The site addressed here, on an IrrE N-terminal-like domain-containing protein from Nocardiaceae, poses a mixed chemical problem. Exposed aromatic rings lie beside a cluster of arginines, so a binder has to cover nonpolar surface while accommodating charges that are costly to take out of water.

Target sequence: MAKSSKWHPWRYIRDHHPHLRVHFVDPAEGSAGHVTRRGIEIDKTCNQAERRSTLTHELTHYERGPVPDHPYFGPREERVVERLTARQLIELDHLVDALLWTRGRVNDDTAEELWVDLEVLETRIQHLTPRERDYVEREITRRQP

Starting minibinder: MSELEKILEKKAEEAIKSGDPEKILKFLELLMKIPEEEADDDFMVRIYKKAMEKYEEEMRKRQ

Co-folded model of the target and the binder:
């Protein structure tokens, strides 16, 4: 279990978007959340970790504006949102801690330690900057028994 | 920023400064031909949004 608290978007919304409403609604097929004119809607069946991840994802969309309705640029924007969301959900030191706990494995147990699903974890790792990757590798080597 | 991205930025600035919707559309067509792996997603979306905003502004003037 990580020593420092994980990112929680609720305080951020309160502080920076005090008029943005978050609603818990019946599940929509294929989506856990949406940005709407009424605010952000989250599937009411999400557990705490899923709520955190979904709210962070929708907040990222909210701050960046609408996804282009375009077959080339739309998917590019979605990838940007996914990368930014994964970065926000998984701080670098928490990633190091989780990897040490799982002995370097990148799997469902690692993701559970970080309160994310495996796809988010894989996205975070795949898009580490060279400086970040070097840091993670050095810390794991330094801290291995 | 890559050398390609620097070139694209200059071409975007030229198209936007022109104020000519046809030149802006031709620039956007150029962007769509760049292979996904050759330019950063965030860069490409930012430059698209900038050019598209100018295009829409110019089209509104011509109503």
């Amino acid at each position: 279990m990580a020593k420092s608290s994980k990112w929680h978007p609720w305080r951020y919304i309160r502080d920076h978007h005090p008029h943005l409403r978050v609603h818990f609604v019946d599940p929509a097929e294929g989506s856990a959340g949406h940005v709407t004119r009424r605010g952000i809607e989250i599937d009411k069946t999400c557990n705490q970790a899923e709520r955190r991840s979904t709210l962070t994802h929708e907040l990222t969309h909210y701050e960046r504006g609408p996804v282009p309705d375009h077959p080339y640029f739309g998917p590019r924007e979605e990838r940007v949102v996914e990368r930014l969301t994964a970065r926000q959900l998984i701080e670098l030191d928490h990633l190091v801690d989780a990897l040490l706990w799982t002995r370097g494995r990148v799997n469902d147990d690692t993701a559970e330690e970080l309160w994310v699903d495996l796809e988010v974890l894989e996205t975070r790792i795949q898009h580490l900057t060279p400086r970040e990757r070097d840091y993670v590798e050095r810390e794991i080597t330094r801290r291995q028994p | 920023m890559s050398e390609l991205e620097k070139i694209l930025e200059k071409k975007a600035e030229e198209a936007i400064k022109s104020g000519d919707p046809e030149k802006i559309l031709k620039f956007l067509e150029l962007l769509m031909k760049i292979p996904e792996e050759e330019a950063d997603d965030d860069f490409m979306v930012r430059i698209y949004k900038k050019a598209m905003e100018k295009y829409e502004e110019e089209m509104r003037k011509r109503q």

The binder has 63 residues, and every residue named from Arg64 upward belongs to the target. Binder helix 2, helix 3 and the loop between them face the aromatic Tyr72 and Phe73 and the basic Arg64, Arg76, Arg79 and Arg83. Each mutant is made from, and compared with, the best design so far, called the incumbent. Every gain, loss or lack of change, like every structure, is estimated by computation rather than measured.

## Mutant 1

Glu36Val replaces a loop glutamate that forms a salt bridge with target Arg79. Predicted affinity increases, and the mutant becomes the incumbent. The salt bridge is gone, but the backbone of Val36 hydrogen-bonds to Arg76. The branched side chain may settle the loop into a shape worth more than an exposed ion pair.

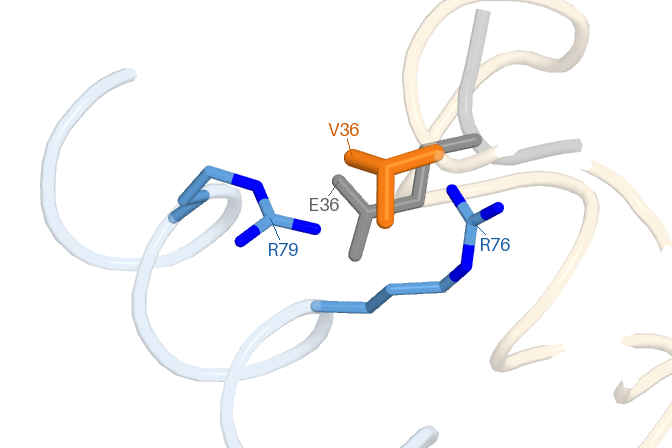
Glu36Val is shown near Arg76 and Arg79, with the old side chain gray, the new one orange and target residues blue. The close-ups each come from a single predicted structure, whose polar contacts are dashed; the text goes by what most predictions agree on, which may be fewer bonds.

## Mutant 2

Ile34Thr + Ala39Ser + Val45Asn + Lys49Met alters two loop residues whose backbones bond to Tyr72 and Arg76, respectively. In helix 3, Val45 rests against Arg76 and Glu77, and Lys49 lies near the like-charged Arg64. Predicted affinity decreases sharply, and the binder cannot be placed reliably. Making three nonpolar positions polar may be responsible, though no edit is isolated.

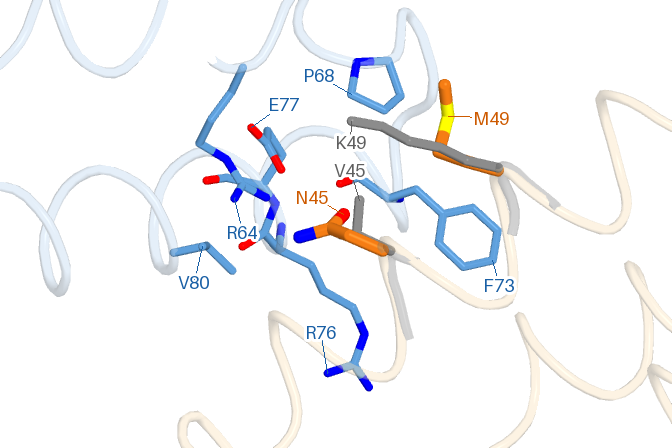
Val45Asn and Lys49Met are overlaid on the incumbent's pose, near target Arg64, Arg76 and Glu77.

## Mutant 3

Met32Tyr + Val36Asp + Val45Asn + Lys49Trp changes the helix 2 methionine touching His70, Tyr72 and Phe73, both valines contacting Arg76, and the lysine near Arg64. The result is a large decrease in predicted affinity. With the binding mode uncertain, bulkier rings and lost valine packing are only possible explanations.

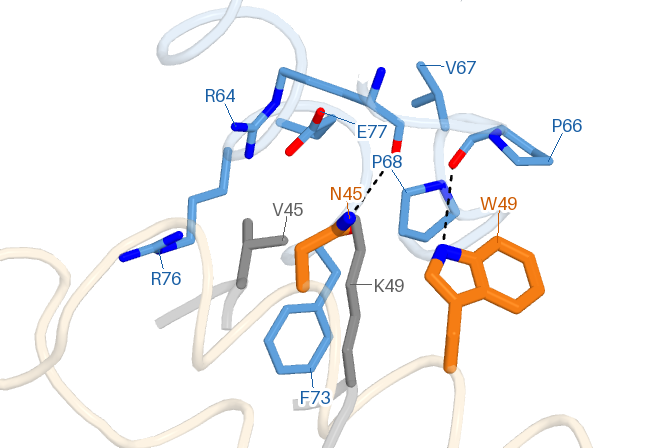
Lys49Trp and Val45Asn appear with target Arg64, Pro68, Phe73, Arg76 and Glu77.

## Mutant 4

In Met32Leu + Ala39Met + Asp41Thr + Lys49Glu, the aspartate being replaced sits early in helix 3 and pairs with Arg76 and Arg79. The other residues meet the aromatic patch (Met32), Arg76 (Ala39) and Arg64 (Lys49). Predicted affinity falls steeply, leaving no dependable model of the complex. Losing the Asp41 salt bridges is one plausible contributor, and an acid near Arg64 does not rescue the combination.

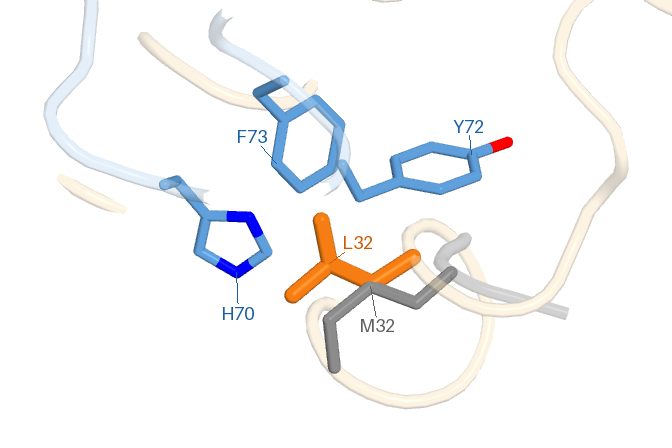
Met32Leu is superimposed on the incumbent's pose beside target His70, Tyr72 and Phe73.

## Mutant 5

Met32Trp + Met44Ile + Val45Lys + Tyr48Leu reworks the binder's nonpolar face. Met32 meets the aromatic patch, while in helix 3 Met44 touches Tyr72 and Arg76, Val45 touches Arg76 and Glu77, and Tyr48 touches Pro68 and Phe73. Predicted affinity decreases greatly, and the binder's position is unresolved. The reshaped face may fit poorly, and Lys45 would bring positive charge beside Arg76.

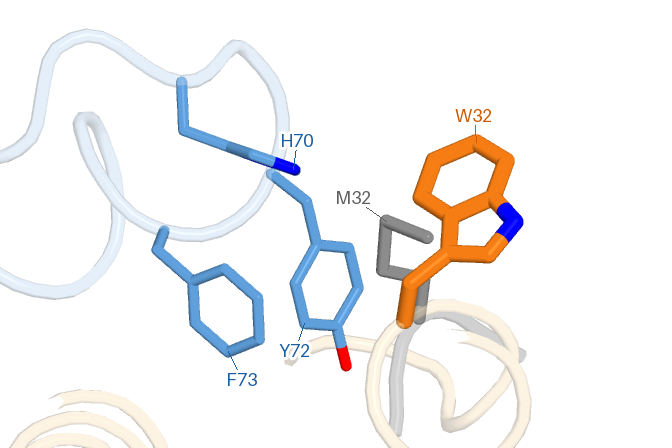
Met32Trp is laid over the incumbent's pose with target His70, Tyr72 and Phe73.

## Mutant 6

Tyr48Ile exchanges only the ring that lies against Pro68 and Phe73. This brings a large decrease in predicted affinity, with no trustworthy placement. A shorter, branched side chain probably cannot replace the flat surface that a ring offers to proline and phenylalanine.

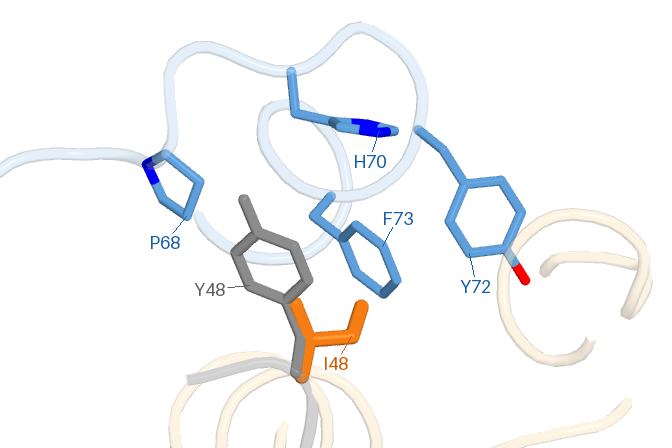
Tyr48Ile is mapped onto the incumbent's pose near target Pro68, His70, Tyr72 and Phe73.

## Mutant 7

Asp42Ile + Met44Tyr + Val45Arg + Tyr48Trp lies entirely in helix 3. Asp42 pairs with Arg64 and touches Vall80's side chain, Met44 and Val45 flank Arg76, and Tyr48 covers Pro68 and Phe73. Predicted affinity drops heavily, and no clear binding mode emerges. Removing an acid and adding an arginine likely suits this basic site poorly, and the larger rings may crowd it.

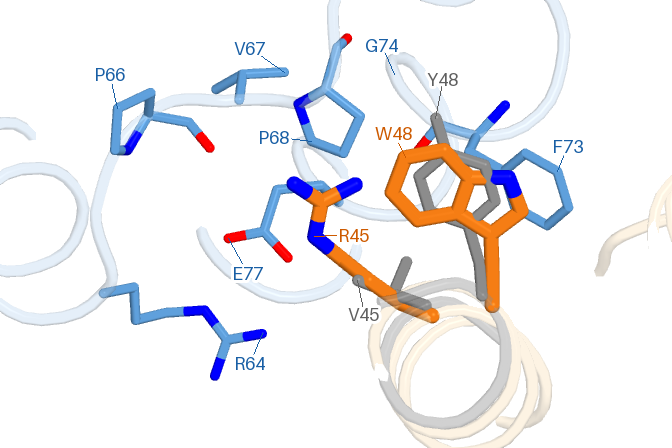
Val45Arg and Tyr48Trp are overlaid on the incumbent's pose by target Arg64, Pro68, Phe73 and Glu77.

## Mutant 8

Ala39Gln + Asp42Pro + Val45His + Lys49His replaces two residues contacting Arg76 (Ala39, Val45) and two near Arg64 (Asp42, Lys49). The decrease in predicted affinity is large. The complex is too uncertain to read, but the loss of the acid and a ring in the small valine's place could both matter.

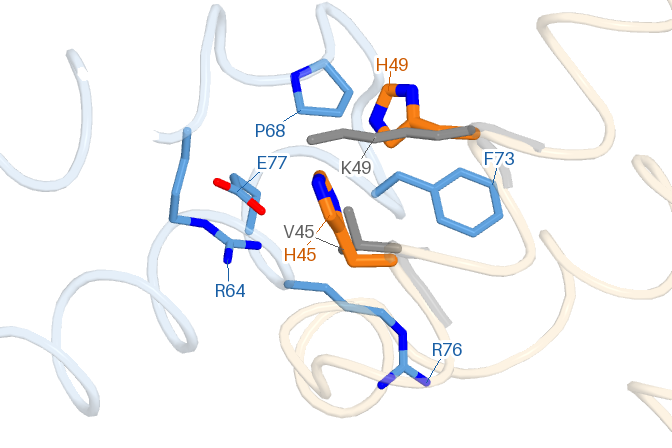
Lys49His and Val45His are set on the incumbent's pose with target Arg64, Phe73, Arg76 and Glu77.

## Mutant 9

Ile34Leu swaps isomers at the loop position whose backbone bonds to Tyr72. Predicted affinity decreases sharply, and the binder has no well-defined placement. A backbone contact does not explain such sensitivity; isoleucine's branching may help hold the loop in shape.

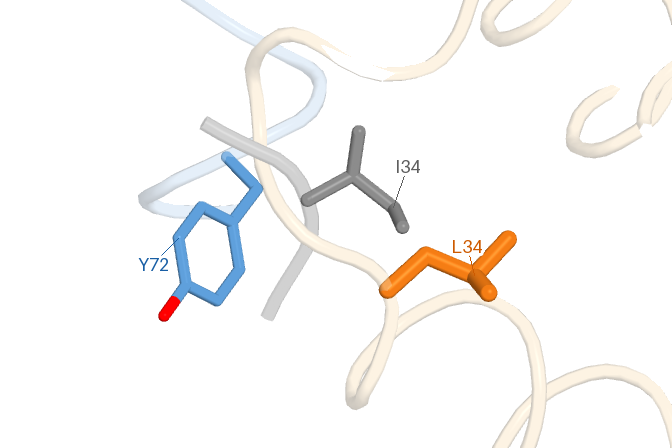
Ile34Leu is shown beside target Tyr72.

## Mutant 10

Met44Ala shortens the side chain lying against Tyr72 and Arg76. Predicted affinity is about unchanged, so the incumbent stays. Ala44 still touches Arg76, and Lys49 gains a salt bridge with Glu77, while Met32 loses His70 and Asp42 loses Val80. The long side chain seems dispensable, perhaps because gains and losses offset each other.

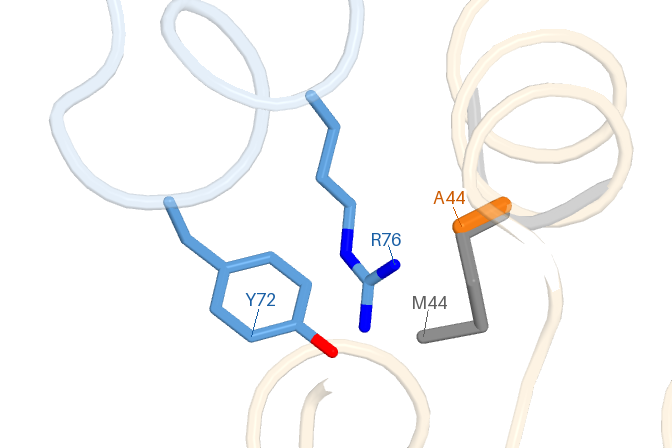
Met44Ala appears with target Tyr72 and Arg76.

## Mutant 11

Val45Ile adds one carbon to the residue against Arg76 and Glu77. Predicted affinity holds level, and the edit is not kept. Ile45 also reaches Phe73, but Val36 loses its backbone bond to Arg76, which may cancel the benefit.

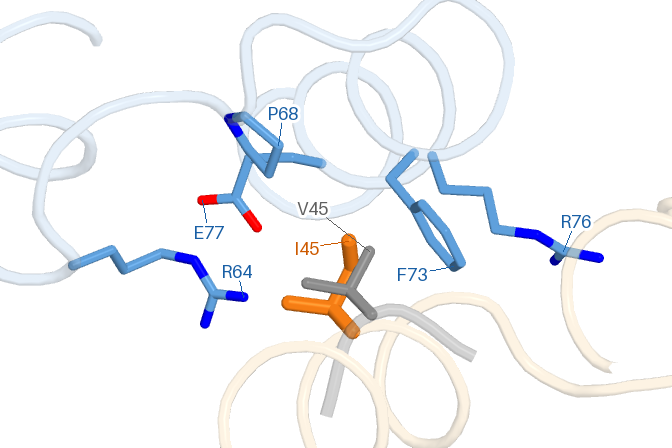
Val45Ile is drawn among target Arg64, Pro68, Phe73, Arg76 and Glu77.

## Mutant 12

Ala39Thr changes a loop residue that bonds to Arg76 through its backbone. Predicted affinity increases, and Thr39 joins Val36 in the incumbent. Threonine keeps the backbone bond and adds a side-chain hydrogen bond to the same arginine, while Val36 now touches Tyr72. A small hydroxyl-bearing residue probably helps satisfy the guanidinium group without crowding it.

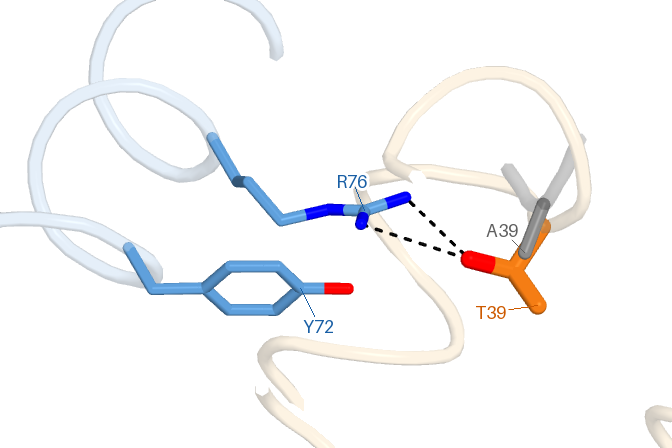
Ala39Thr is shown with target Tyr72 and Arg76.

## Mutant 13

Thr39Tyr + Asp41Tyr + Val45Asn + Tyr48Trp alters three residues around Arg76 and the ring against Pro68 and Phe73. In this incumbent, Asp41 pairs with Arg76, Arg79 and Arg83. A steep decrease in predicted affinity follows, without a reliable structure. Stripping Arg76 of both the threonine hydroxyl and the carboxylate is a likely cause, although the edits cannot be separated.

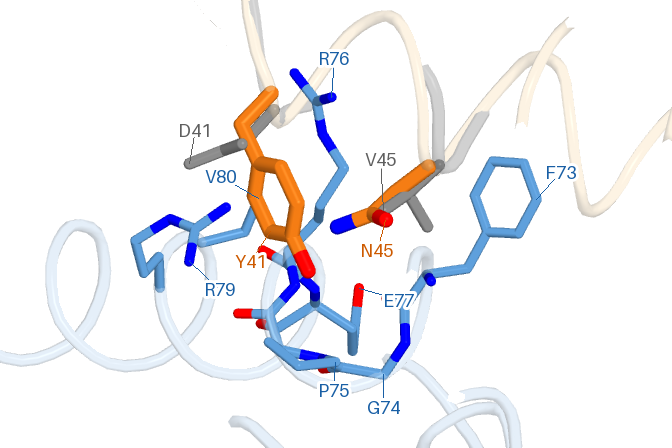
Asp41Tyr and Val45Asn are superimposed on the incumbent's pose near target Arg76, Glu77, Arg79 and Val80.

## Mutant 14

Val45Ile returns, now alongside Thr39, at the valine touching Arg76 and Glu77. There is no appreciable change in predicted affinity, and valine stays. Ile45 again reaches Phe73, while Asp42 trades its salt bridge with Arg64 for one with Arg83. The position appears to tolerate the extra carbon without profiting from it.

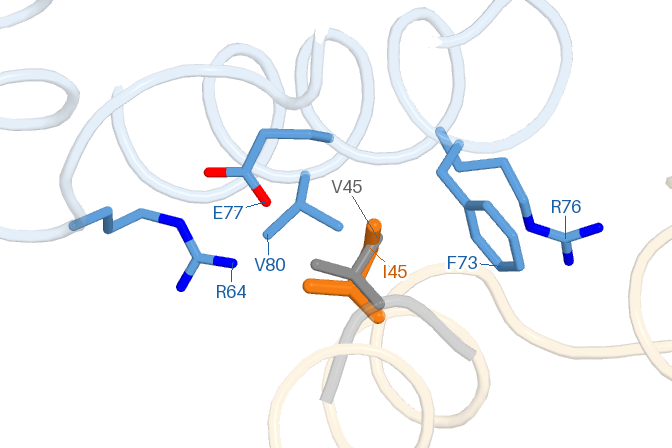
Val45Ile appears beside target Arg64, Phe73, Arg76, Glu77 and Val80.

## Mutant 15

Leu31Phe + Met32Ser + Met44Ala + Tyr48Phe surrounds the aromatic patch. Leu31, in helix 2, touches Phe73 and bonds to Tyr72 through its backbone. Both methionines contact Tyr72, and Tyr48 meets Pro68 and Phe73. Predicted affinity increases, and all four edits are carried forward.

Phe31 lies against both Tyr72 and Phe73, without the backbone bond, and Ser32 keeps only Tyr72. Ala44 touches Phe73 and Arg76, and Phe48 adds His70. Binder Leu28 now reaches Phe73, while Asp42 loses Val80. Trimming the flexible methionines may let the rings fit together more closely. The gain belongs to the set, and Met44Ala alone is neutral in an earlier background.

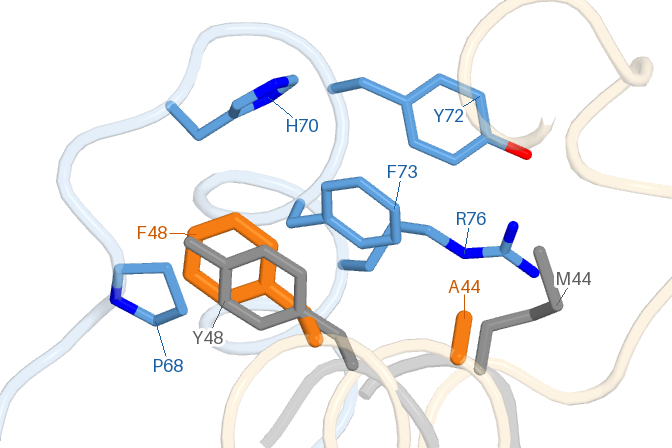
Tyr48Phe and Met44Ala are shown with target Pro68, His70, Tyr72, Phe73 and Arg76.

## Mutant 16

Phe31Leu + Asp40Glu + Phe48Tyr + Glu53Asp reverts the two phenylalanines on the aromatic patch. It also changes loop residue Asp40, which only grazes Arg76 and Arg83, and helix 3 residue Glu53, which has no lasting target contact. Predicted affinity decreases greatly.

Leu31 loses Tyr72, Tyr48 loses His70, Leu28 leaves Phe73, and Val36 no longer nestles against Tyr72 and Arg76. Glu40 pairs with Arg87, binder Glu38 pairs with Arg79 and touches Arg76, and Ser32 reaches Phe73. This suggests that extra salt bridges do not repay lost nonpolar packing.

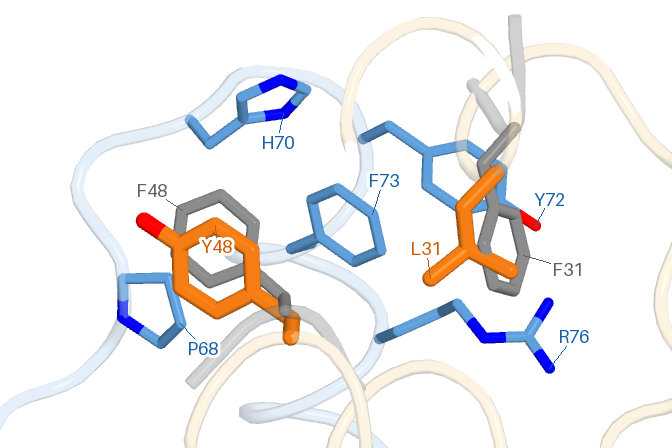
Phe48Tyr and Phe31Leu are drawn with target Pro68, His70, Tyr72, Phe73 and Arg76.

## Mutant 17

Asp41Lys reverses the charge of the residue paired with Arg76 and Arg79. Predicted affinity falls far below the incumbent's, and the binder cannot be positioned with confidence. Repulsion replacing attraction within the arginine cluster is the likely reason.

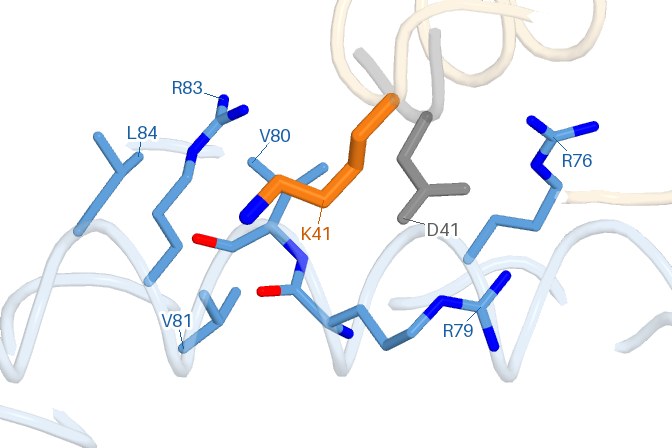
Asp41Lys is overlaid on the incumbent's pose near target Arg76, Arg79, Val80 and Arg83.

## Mutant 18

Asp40Gly removes a loop side chain in marginal contact with Arg76 and Arg83. Predicted affinity decreases sharply, and the binding mode becomes uncertain. Direct contacts do not account for this. Glycine may loosen the loop, or the aspartate may stabilize the start of helix 3 and supply useful negative charge.

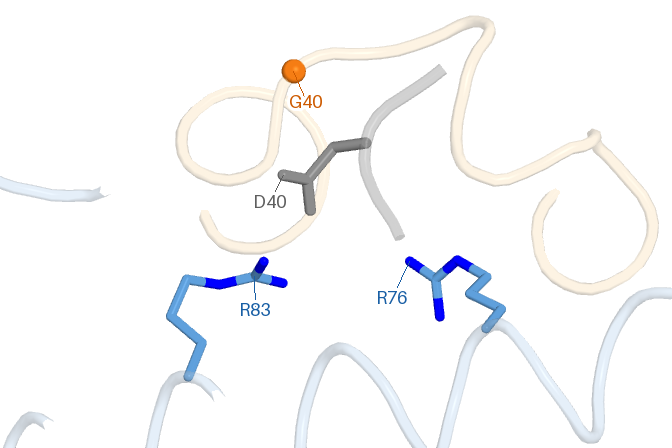
Asp40Gly is shown near target Arg76 and Arg83.

## The resulting design

The best design is mutant 15, whose predicted affinity is far above that of the start and whose interface is modelled with confidence. It carries Leu31Phe + Met32Ser + Glu36Val + Ala39Thr + Met44Ala + Tyr48Phe.

Final sequence: MSELEKILEKKAEEAIKSGDPEKILKFLELFSKIPVEETDDDFAVRIFKKAMEKYEEEMRKRQ

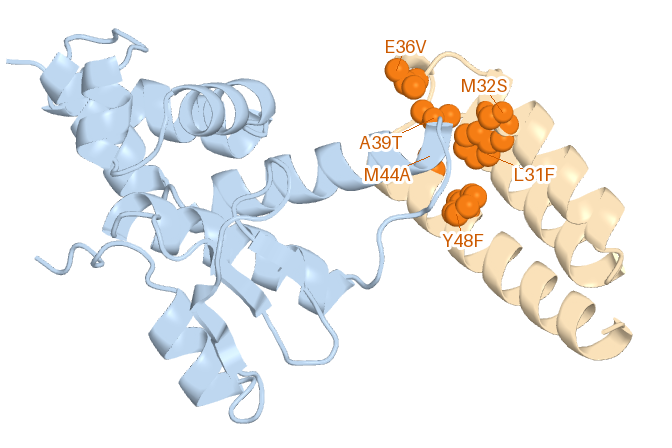
The whole final complex has the target in pale blue, the binder in pale orange and side chains that differ from the start as orange spheres.

## What this target wants

The predictions favor aromatic cover for target Pro68, His70, Tyr72 and Phe73, supplied by phenylalanines at binder positions 31 and 48 in combination with small residues at 32 and 44. They also favor surrounding target Arg76 with a nonpolar Val36, a hydrogen-bonding Thr39, valine or isoleucine at 45, and an acidic Asp41 that also pairs with Arg79. Asp42 and Lys49 form modelled salt bridges with Arg64 and Glu77, though neither is tested alone.

The predictions argue against a positive charge at 41 and an aliphatic residue at 48. Polar residues at 45 also fare poorly, but are seen only alongside other edits. Ile34 and Asp40 are best retained, since even loop side chains with little direct contact can matter greatly to predicted affinity.